Q: The target is a YbjN domain-containing protein from an unclassified Schaalia, possibly just one domain of it: MTETTLHSAPEGKEDPYPVSMSRVKAALAKLEPQPDLSGVADEGGTVQVGERTYSISFFGRRDYLSVRSNWDPDPQSSARSLFRAVNSWNRFRHFPTAYVDRKKDDSFTVVADMVIHCRHGLSDLQLDEEVAHALPCCAQAIDYVQWAYEQMQSDQ

The starting antibody Fv, numbered sequentially along each chain: VH: EVKLEESGGGLVQPGGSMKLSCVASGFIFDIIVVNWVRQSPEKGLDWVAEIGSPMFDYVTHYAESVKGRFTISRDDSKNSVYLQMNNLRPEDTGIYYCTPQEFFKLYWGQGTLVTVSA VL: DVVMTQTPLSLPVSLGDQASISCRSSQSVVTSDGISLLHWFLQKPGQSPKLLIYKASKRDSGVPERFSGSGSGTDFTLKISRVEAEDLGVYFCSQSRHRPITFGGGTKLEIK

The two are predicted to dock like this:
């Protein structure tokens, strides 16, 4: 009976406990500039921080929290150069993962994806640090790929 | 949290040599390009040299006015960038900034003054 | 080299005024993907330049919202909606679309 999935917050902020979207939103609310969390529902959603949009969601029965950012290059962009730019990020950096994906209309999108393993819970301190770290990491990867793509065009 | 420390400037006679150093912290050195930019009252801000990241095989580029006289180099294990300046001319006088470039963003140190005067 | 022309060279203001600074490039500084590689820096008296705006319109971290950038192609503008004493100094534009990086001659924002 008391084996229910209902959990109370521990007494100390260093004690791990299950991660929920409400805890994720509380961690995001501590960021500066203050994010716009109106797009985040119980299953996840979009977060605005300044002029950047992030996607935040769980997968694997809440074992993993994904923070994503993306860039939609011009439809005329060189696929070869996009793949080279993305690959160069992944070669030099351990995280986030960057990749080129296709949209429904066959145009490209570049995605940076930071995955946080949270199966055994996180303390409030751990969650705050993971969230504060993930968004800038995704932004950095996107900025790098944009810049690297442009450098590869300039060499022509 | 970004810190840049340039050093090595001073007074030098025309035809002389000088080596500038820059220690940069708070950057992921593997992915940044580093420039030297100088500032003088007569010419304003004037790009001098750049050295690429490891991804770009440390390729170097120089302003035409310094080509053959200046050499940029980097030591990533020390987070350091150098500018060797030979055959200095009075028009090389200025404040030299180490300017790490994180993709689209250019950061600036405090600068080191180089005066080339007889 | 791409020539960057700033106007005015000197811009006297009263505190609280709006200020507008123009930067014009001799060539387009826009990539094929529509990214404007035009940047703005502020050099306060006795200090080195500091980044304000990159990619024409994006504020660097910690830059107040009263700073805004706009423009495309060869014609760019930096606006300060309400000038404060800490905004005084020399403003530079710069392009990074074409090698080498080039800078405008500067605009001195000063009290009337």
């Amino acid at each position: 009976m008391t084996e229910t999935t209902l959990h109370s917050a521990p007494e100390g902020k260093e004690d791990p406990y299950p991660v929920s979207m409400s805890r994720v939103k509380a961690a995001l609310a501590k960021l500066e500039p203050q994010p716009d969390l109106s797009g985040v529902a119980d299953e996840g959603g979009t977060v605005q921080v300044g002029e950047r949009t992030y996607s935040i969601s769980f997968f694997g029965r809440r074992d993993y929290l994904s923070v994503r950012s993306n860039w939609d290059p011009d439809p005329q962009s060189s696929a070869r150069s996009l793949f080279r730019a993305v690959n160069s990020w992944n070669r030099f950096r351990h995280f986030p993962t960057a990749y080129v994906d296709r949209k429904k209309d066959d145009s490209f999108t570049v995605v940076a994806d930071m995955v946080i393993h949270c199966r055994h819970g996180l303390s409030d301190l751990q969650l705050d640090e993971e969230v504060a770290h993930a968004l800038p990491c995704c932004a950095q990867a996107i900025d790098y790929v944009q810049w690297a793509y442009e450098q590869m065009q300039s060499d022509q | 949290e970004v810190k840049l420390e340039e050093s090595g400037g001073g007074l030098v006679q025309p035809g002389g040599s000088m080596k500038l150093s820059c220690v940069a912290s708070g950057f992921i050195f593997d992915i940044i390009v580093v420039n030297w930019v100088r500032q003088s009252p007569e010419k304003g801000l004037d790009w001098v040299a750049e050295i690429g990241s490891p991804m770009f095989d440390y390729v170097t580029h120089y302003a035409e006015s310094v080509k053959g006289r200046f050499t940029i180099s980097r030591d990533d294990s020390k987070n350091s960038v150098y500018l060797q300046m030979n055959n200095l001319r009075p028009e090389d006088t200025g404040i030299y900034y180490c300017t790490p470039q994180e993709f689209f963003k250019l950061y600036w140190g405090q600068g080191t003054l180089v005066t080339v005067s007889a | 080299d791409v020539v960057m022309t700033q106007t005015p060279l000197s811009l006297p203001v009263s505190l609280g005024d709006q200020a507008s600074i123009s930067c014009r490039s001799s060539q387009s500084v826009v990539t094929s993907d529509g990214i404007s590689l035009l940047h703005w820096f502020l050099q306060k008296p006795g200090q080195s330049p500091k980044l304000l705006i990159y990619k024409a319109s994006k504020r660097d971290s910690g830059v107040p919202e009263r700073f805004s950038g706009s423009g495309s192609g060869t014609d760019f503008t930096l606006k300060i909606s309400r000038v404060e004493a800490e905004d005084l100094g020399v403003y530079f534009c710069s392009q990074s679309r074409h090698r080498p990086i080039t800078f405008g001659g500067g605009t001195k924002l000063e009290i009337k």

A: All structures and outcomes here are computer predictions, with no binding measured.

Q: In CDR-H3, heavy F103 lies against target Q140, D143, Y144 and W147, and heavy F104 against Q146 and W147. What do F103L and F104G do together?

A: The variant ranks far worse than the start, and the model cannot place it reliably. Removing both rings probably strips too much contact from the target helix.

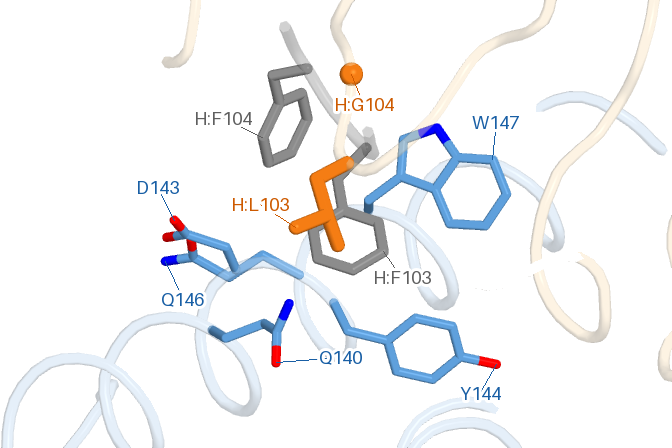
Heavy F103L and F104G near target Y144, Q146 and W147, with old side chains gray, new ones orange and target residues blue. In every panel, a dashed line is a polar contact in that particular model; the text goes by what most predictions agree on, which may be fewer bonds.

Q: Heavy I31, in CDR-H1, touches target F92, while light framework Y54 grazes R52 and D143. What about heavy I31V with light Y54E?

A: It underperforms badly in silico, with no dependable pose. Valine may cover less of target F92, and the glutamate could repel target D143.

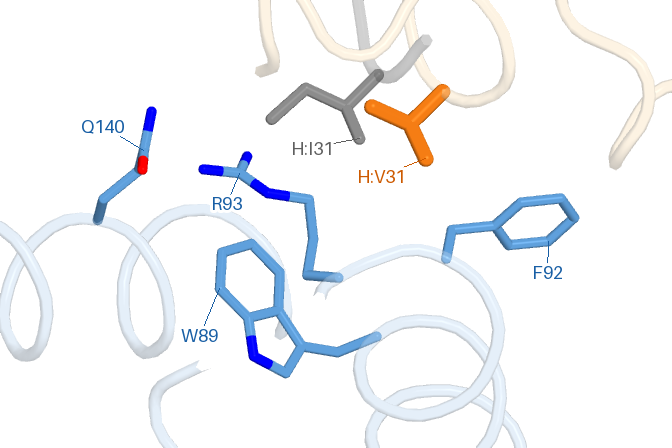
Heavy I31V with target W89, F92 and R93.

Q: Heavy I28, in CDR-H1, meets target R93, and heavy F56, in CDR-H2, rests on W147 and Q151. How do I28F and F56T fare?

A: The pair is predicted to bind worse. Heavy F28 keeps target R93, but heavy T56 only brushes D155. Losing the ring at heavy 56 plausibly outweighs a new contact between heavy M55 and target M152.

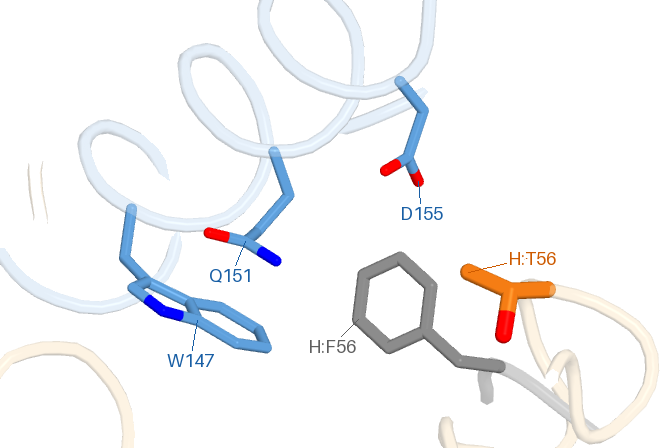
Heavy F56T with target W147, Q151 and D155.

Q: Suppose heavy I31W, beside target F92, is combined with heavy E102N, at a CDR-H3 residue that hydrogen-bonds to target Q140?

A: That ranks worse. The tryptophan spreads across target W89, F92 and R93, while the asparagine holds no lasting contact. Either the added bulk or the lost bond could be responsible.

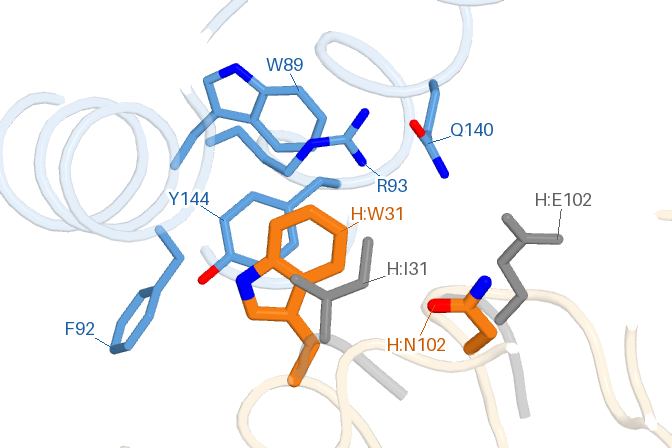
Heavy I31W and E102N with target W89, F92, R93 and Q140.

Q: And heavy F103M, replacing the ring along target Q140 to W147, with light Y54Q, at the tyrosine skimming target R52 and D143?

A: By the model, this variant is less likely to bind, and its placement is uncertain. Flexible methionine may be a poor substitute for a flat ring, though the tyrosine could matter too.

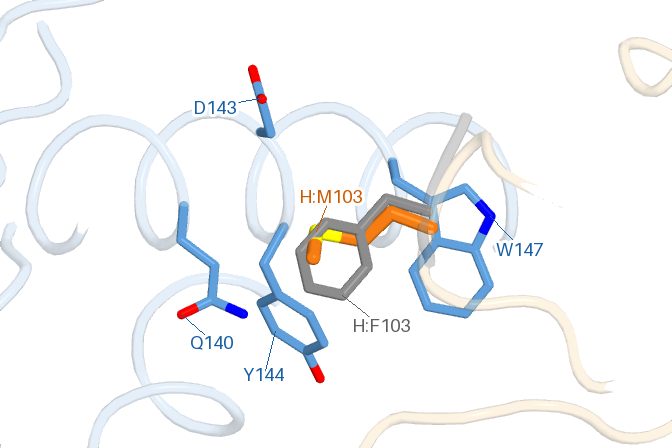
Heavy F103M with target Q140, D143, Y144 and W147.

Q: What if heavy I28F, next to target R93, accompanies heavy F103P, where the original backbone hydrogen-bonds to target W147?

A: It underperforms the start in silico. Heavy F28 adds target Q140. The proline still touches target D143, Y144 and W147 but loses Q140 and the backbone bond. Light S32 gains hydrogen bonds to target E150, while light K55 loses its bond to Q146. The missing ring at heavy 103 is a likely cost.

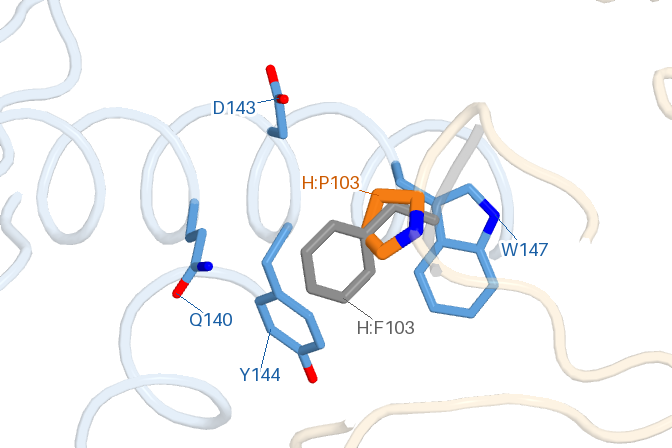
Heavy F103P with target Q140, D143, Y144 and W147.

Q: Heavy F56 covers target W147 and Q151, and heavy Q101, in CDR-H3, just reaches W147. What follows from F56E and Q101Y?

A: They are expected to reduce affinity sharply, and no reliable pose emerges. A charge probably suits that tryptophan surface poorly, and the tyrosine may crowd it.

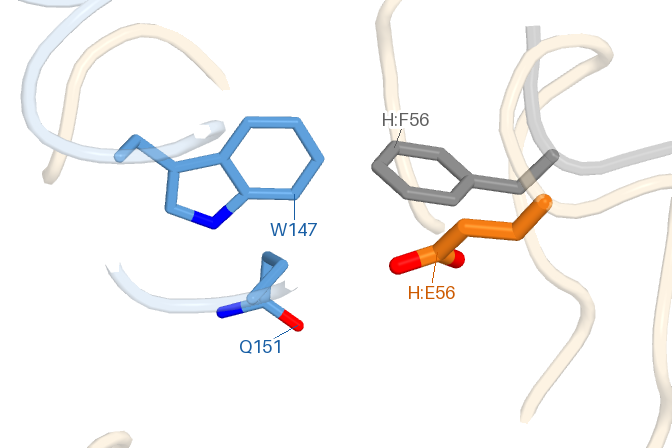
Heavy F56E, laid onto the earlier design's pose, with target W147 and Q151.

Q: Light D33, in CDR-L1, touches target W71 and hydrogen-bonds to S77 and the backbone of D74, whose negative charge is close. Light K55, in CDR-L2, bonds to target Q146. How do D33N and K55H compare?

A: They rank worse. The asparagine keeps only target W71, and the histidine has no stable partner. The lost hydrogen bonds seem to outweigh any relief from repulsion.

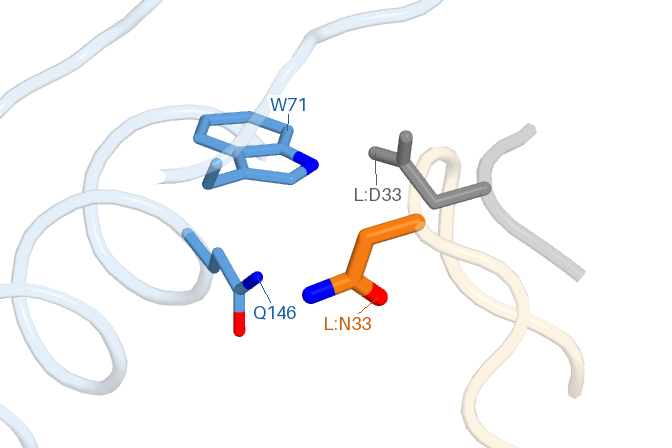
Light D33N with target W71 and Q146, the old binder laid onto the new pose.

Q: Heavy F104 sits against target Q146 and W147, whereas light R97, in CDR-L3, has no consistent contact. What of heavy F104V with light R97S?

A: Predicted binding is much worse, with the pose unresolved. Valine is probably too short to replace the ring, although the arginine could have an indirect role.

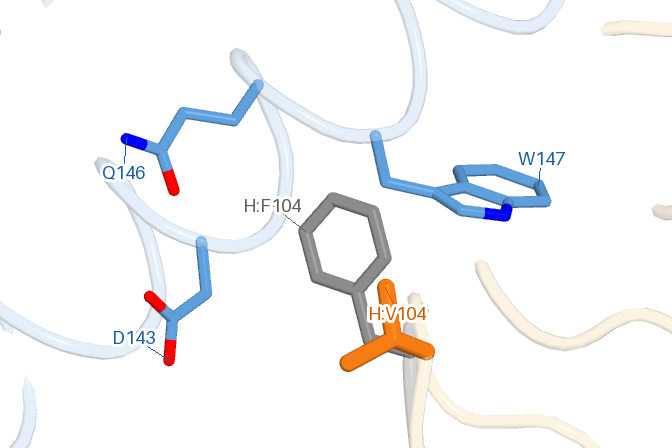
Heavy F104V with target D143, Q146 and W147.

Q: In CDR-H2, heavy P54 makes no regular contact and heavy M55 touches target S88. What happens with P54E and M55L?

A: This variant ranks far better and becomes the best design so far. The glutamate forms a salt bridge with target R91. The leucine keeps S88 and adds R84, including a backbone hydrogen bond. Light R97 now bonds to target S154, while heavy E102 and light K55 lose their bonds. Anchoring at the target's arginines may explain the gain, but neither mutation is tested alone.

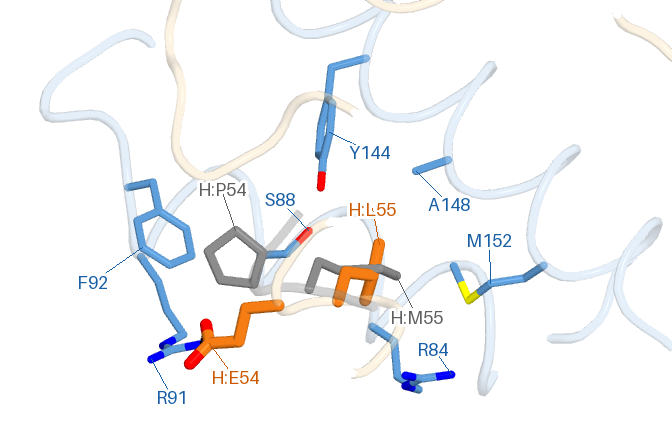
Heavy P54E and M55L with target R84, S88 and R91, the old binder laid onto the new pose.

Q: On that new background, heavy L55 contacts target R84 and S88, and heavy F104 contacts D143, Q146 and W147. What about L55Y with F104S?

A: It underperforms the best design so far by a wide margin in silico, without a trustworthy pose. Serine presumably leaves the ring's place empty, and tyrosine may be too large for the leucine's.

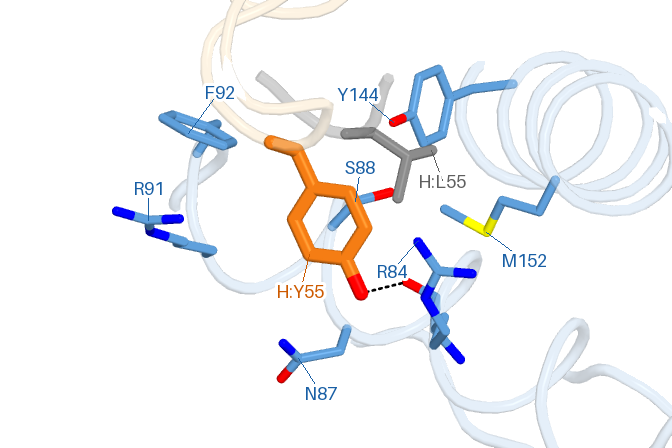
Heavy L55Y with target R84, S88 and R91.

Q: Heavy I31 now lies against target W89, F92 and Y144, and heavy E54 pairs with R91. What do I31F and E54F change?

A: The ranking is about level, so neither is kept. Heavy F31 adds target R93, and heavy F54 leans on R91 and F92. New surface contact may compensate for the salt bridge, which appears replaceable.

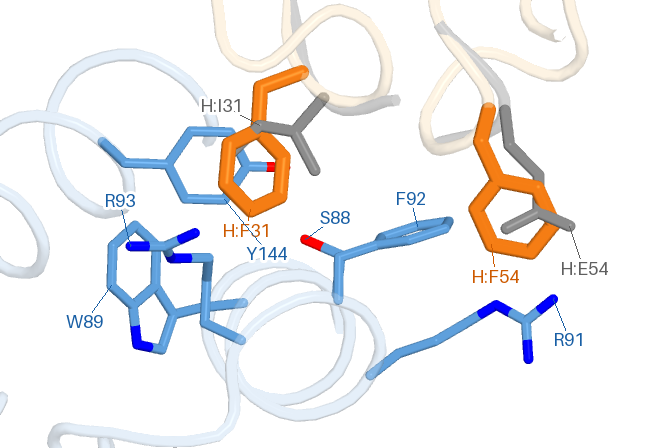
Heavy I31F and E54F with target W89, R91, F92 and R93.

Q: Heavy D30, in CDR-H1, touches target F92, and heavy F104 spans D143, Q146 and W147. How does D30I with F104L do?

A: It is predicted to bind worse. The isoleucine keeps target F92, but the leucine retains only D143, and heavy I31 loses W89 and Y144. Hydrophobicity alone seems insufficient at heavy 104.

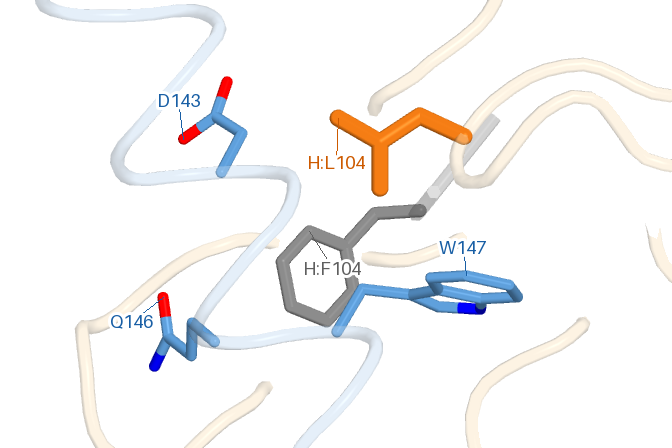
Heavy F104L with target D143, Q146 and W147.

Q: Light D33 bonds to the backbone of target D74 but sits near the negative charges of D74 and E150. Light R97 bonds to target S154. What about D33N with R97K?

A: They are expected to enhance affinity, and both are carried forward. The asparagine keeps the backbone bond, adds hydrogen bonds to target S77 and E150, and touches W71 and P73. The lysine hardly reaches S154. A neutral amide probably suits this acidic patch, though D33N ranks worse in its earlier pairing, so context appears to matter.

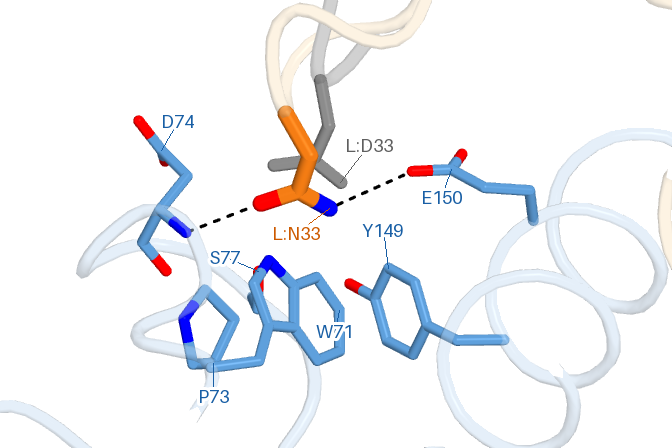
Light D33N with target W71, D74, S77 and E150.

Q: Heavy I28 contacts target W89 and R93, and heavy E102 now only grazes Q140. What comes of I28F with E102G?

A: This variant outperforms the best design so far in silico and replaces it. Heavy F28 adds target Q140 and a backbone hydrogen bond to R93, which also gains a salt bridge from heavy D30. The glycine skims target W147, while heavy F56 and F103 lose contact with it. Glycine may make room for the new ring near target Q140, which could explain why both earlier I28F variants rank worse, though their other mutations also remove rings.

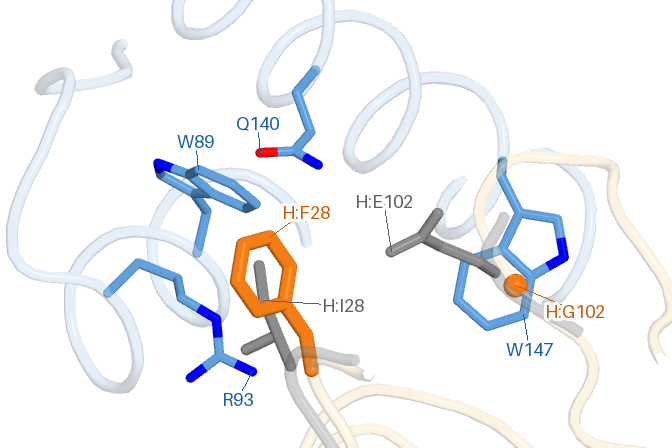
Heavy I28F and E102G with target W89, R93, Q140 and W147.

Q: Which design is best overall?

A: The one carrying heavy I28F, P54E, M55L and E102G with light D33N and R97K. It ranks far better than the start, with a confidently predicted interface: VH: EVKLEESGGGLVQPGGSMKLSCVASGFFFDIIVVNWVRQSPEKGLDWVAEIGSELFDYVTHYAESVKGRFTISRDDSKNSVYLQMNNLRPEDTGIYYCTPQGFFKLYWGQGTLVTVSA VL: DVVMTQTPLSLPVSLGDQASISCRSSQSVVTSNGISLLHWFLQKPGQSPKLLIYKASKRDSGVPERFSGSGSGTDFTLKISRVEAEDLGVYFCSQSKHRPITFGGGTKLEIK

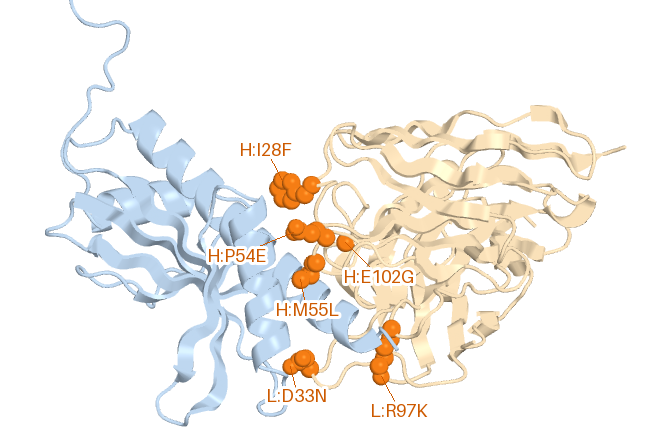
The final complex, with the target pale blue, the binder pale orange and side chains that differ from the start as orange spheres.

Q: What does this target want from a binder?

A: The predictions favor hydrophobic cover for its helices: phenylalanine at heavy 103 against target W89 and Y144, at heavy 104 against Q146 and W147, and at heavy 56 against Q151 and M152. Near target W89 and R93, they favor heavy F28 paired with G102, and isoleucine or possibly phenylalanine at heavy 31.

Around that core, they favor complementary charges and hydrogen bonds. Heavy D30 meets target R93, and heavy E54 meets R91, where a ring may also serve, with heavy L55 alongside at R84 and S88. Light K58 and R99 pair with target E51 and D155, and neutral light N33 fits between target D74 and E150.

The main thing to avoid is replacing the rings at heavy 56, 103 or 104 with smaller, aliphatic or charged side chains. Every such variant ranks worse, as do both that replace light Y54. Since all mutations come in pairs, these preferences for single positions remain inferences.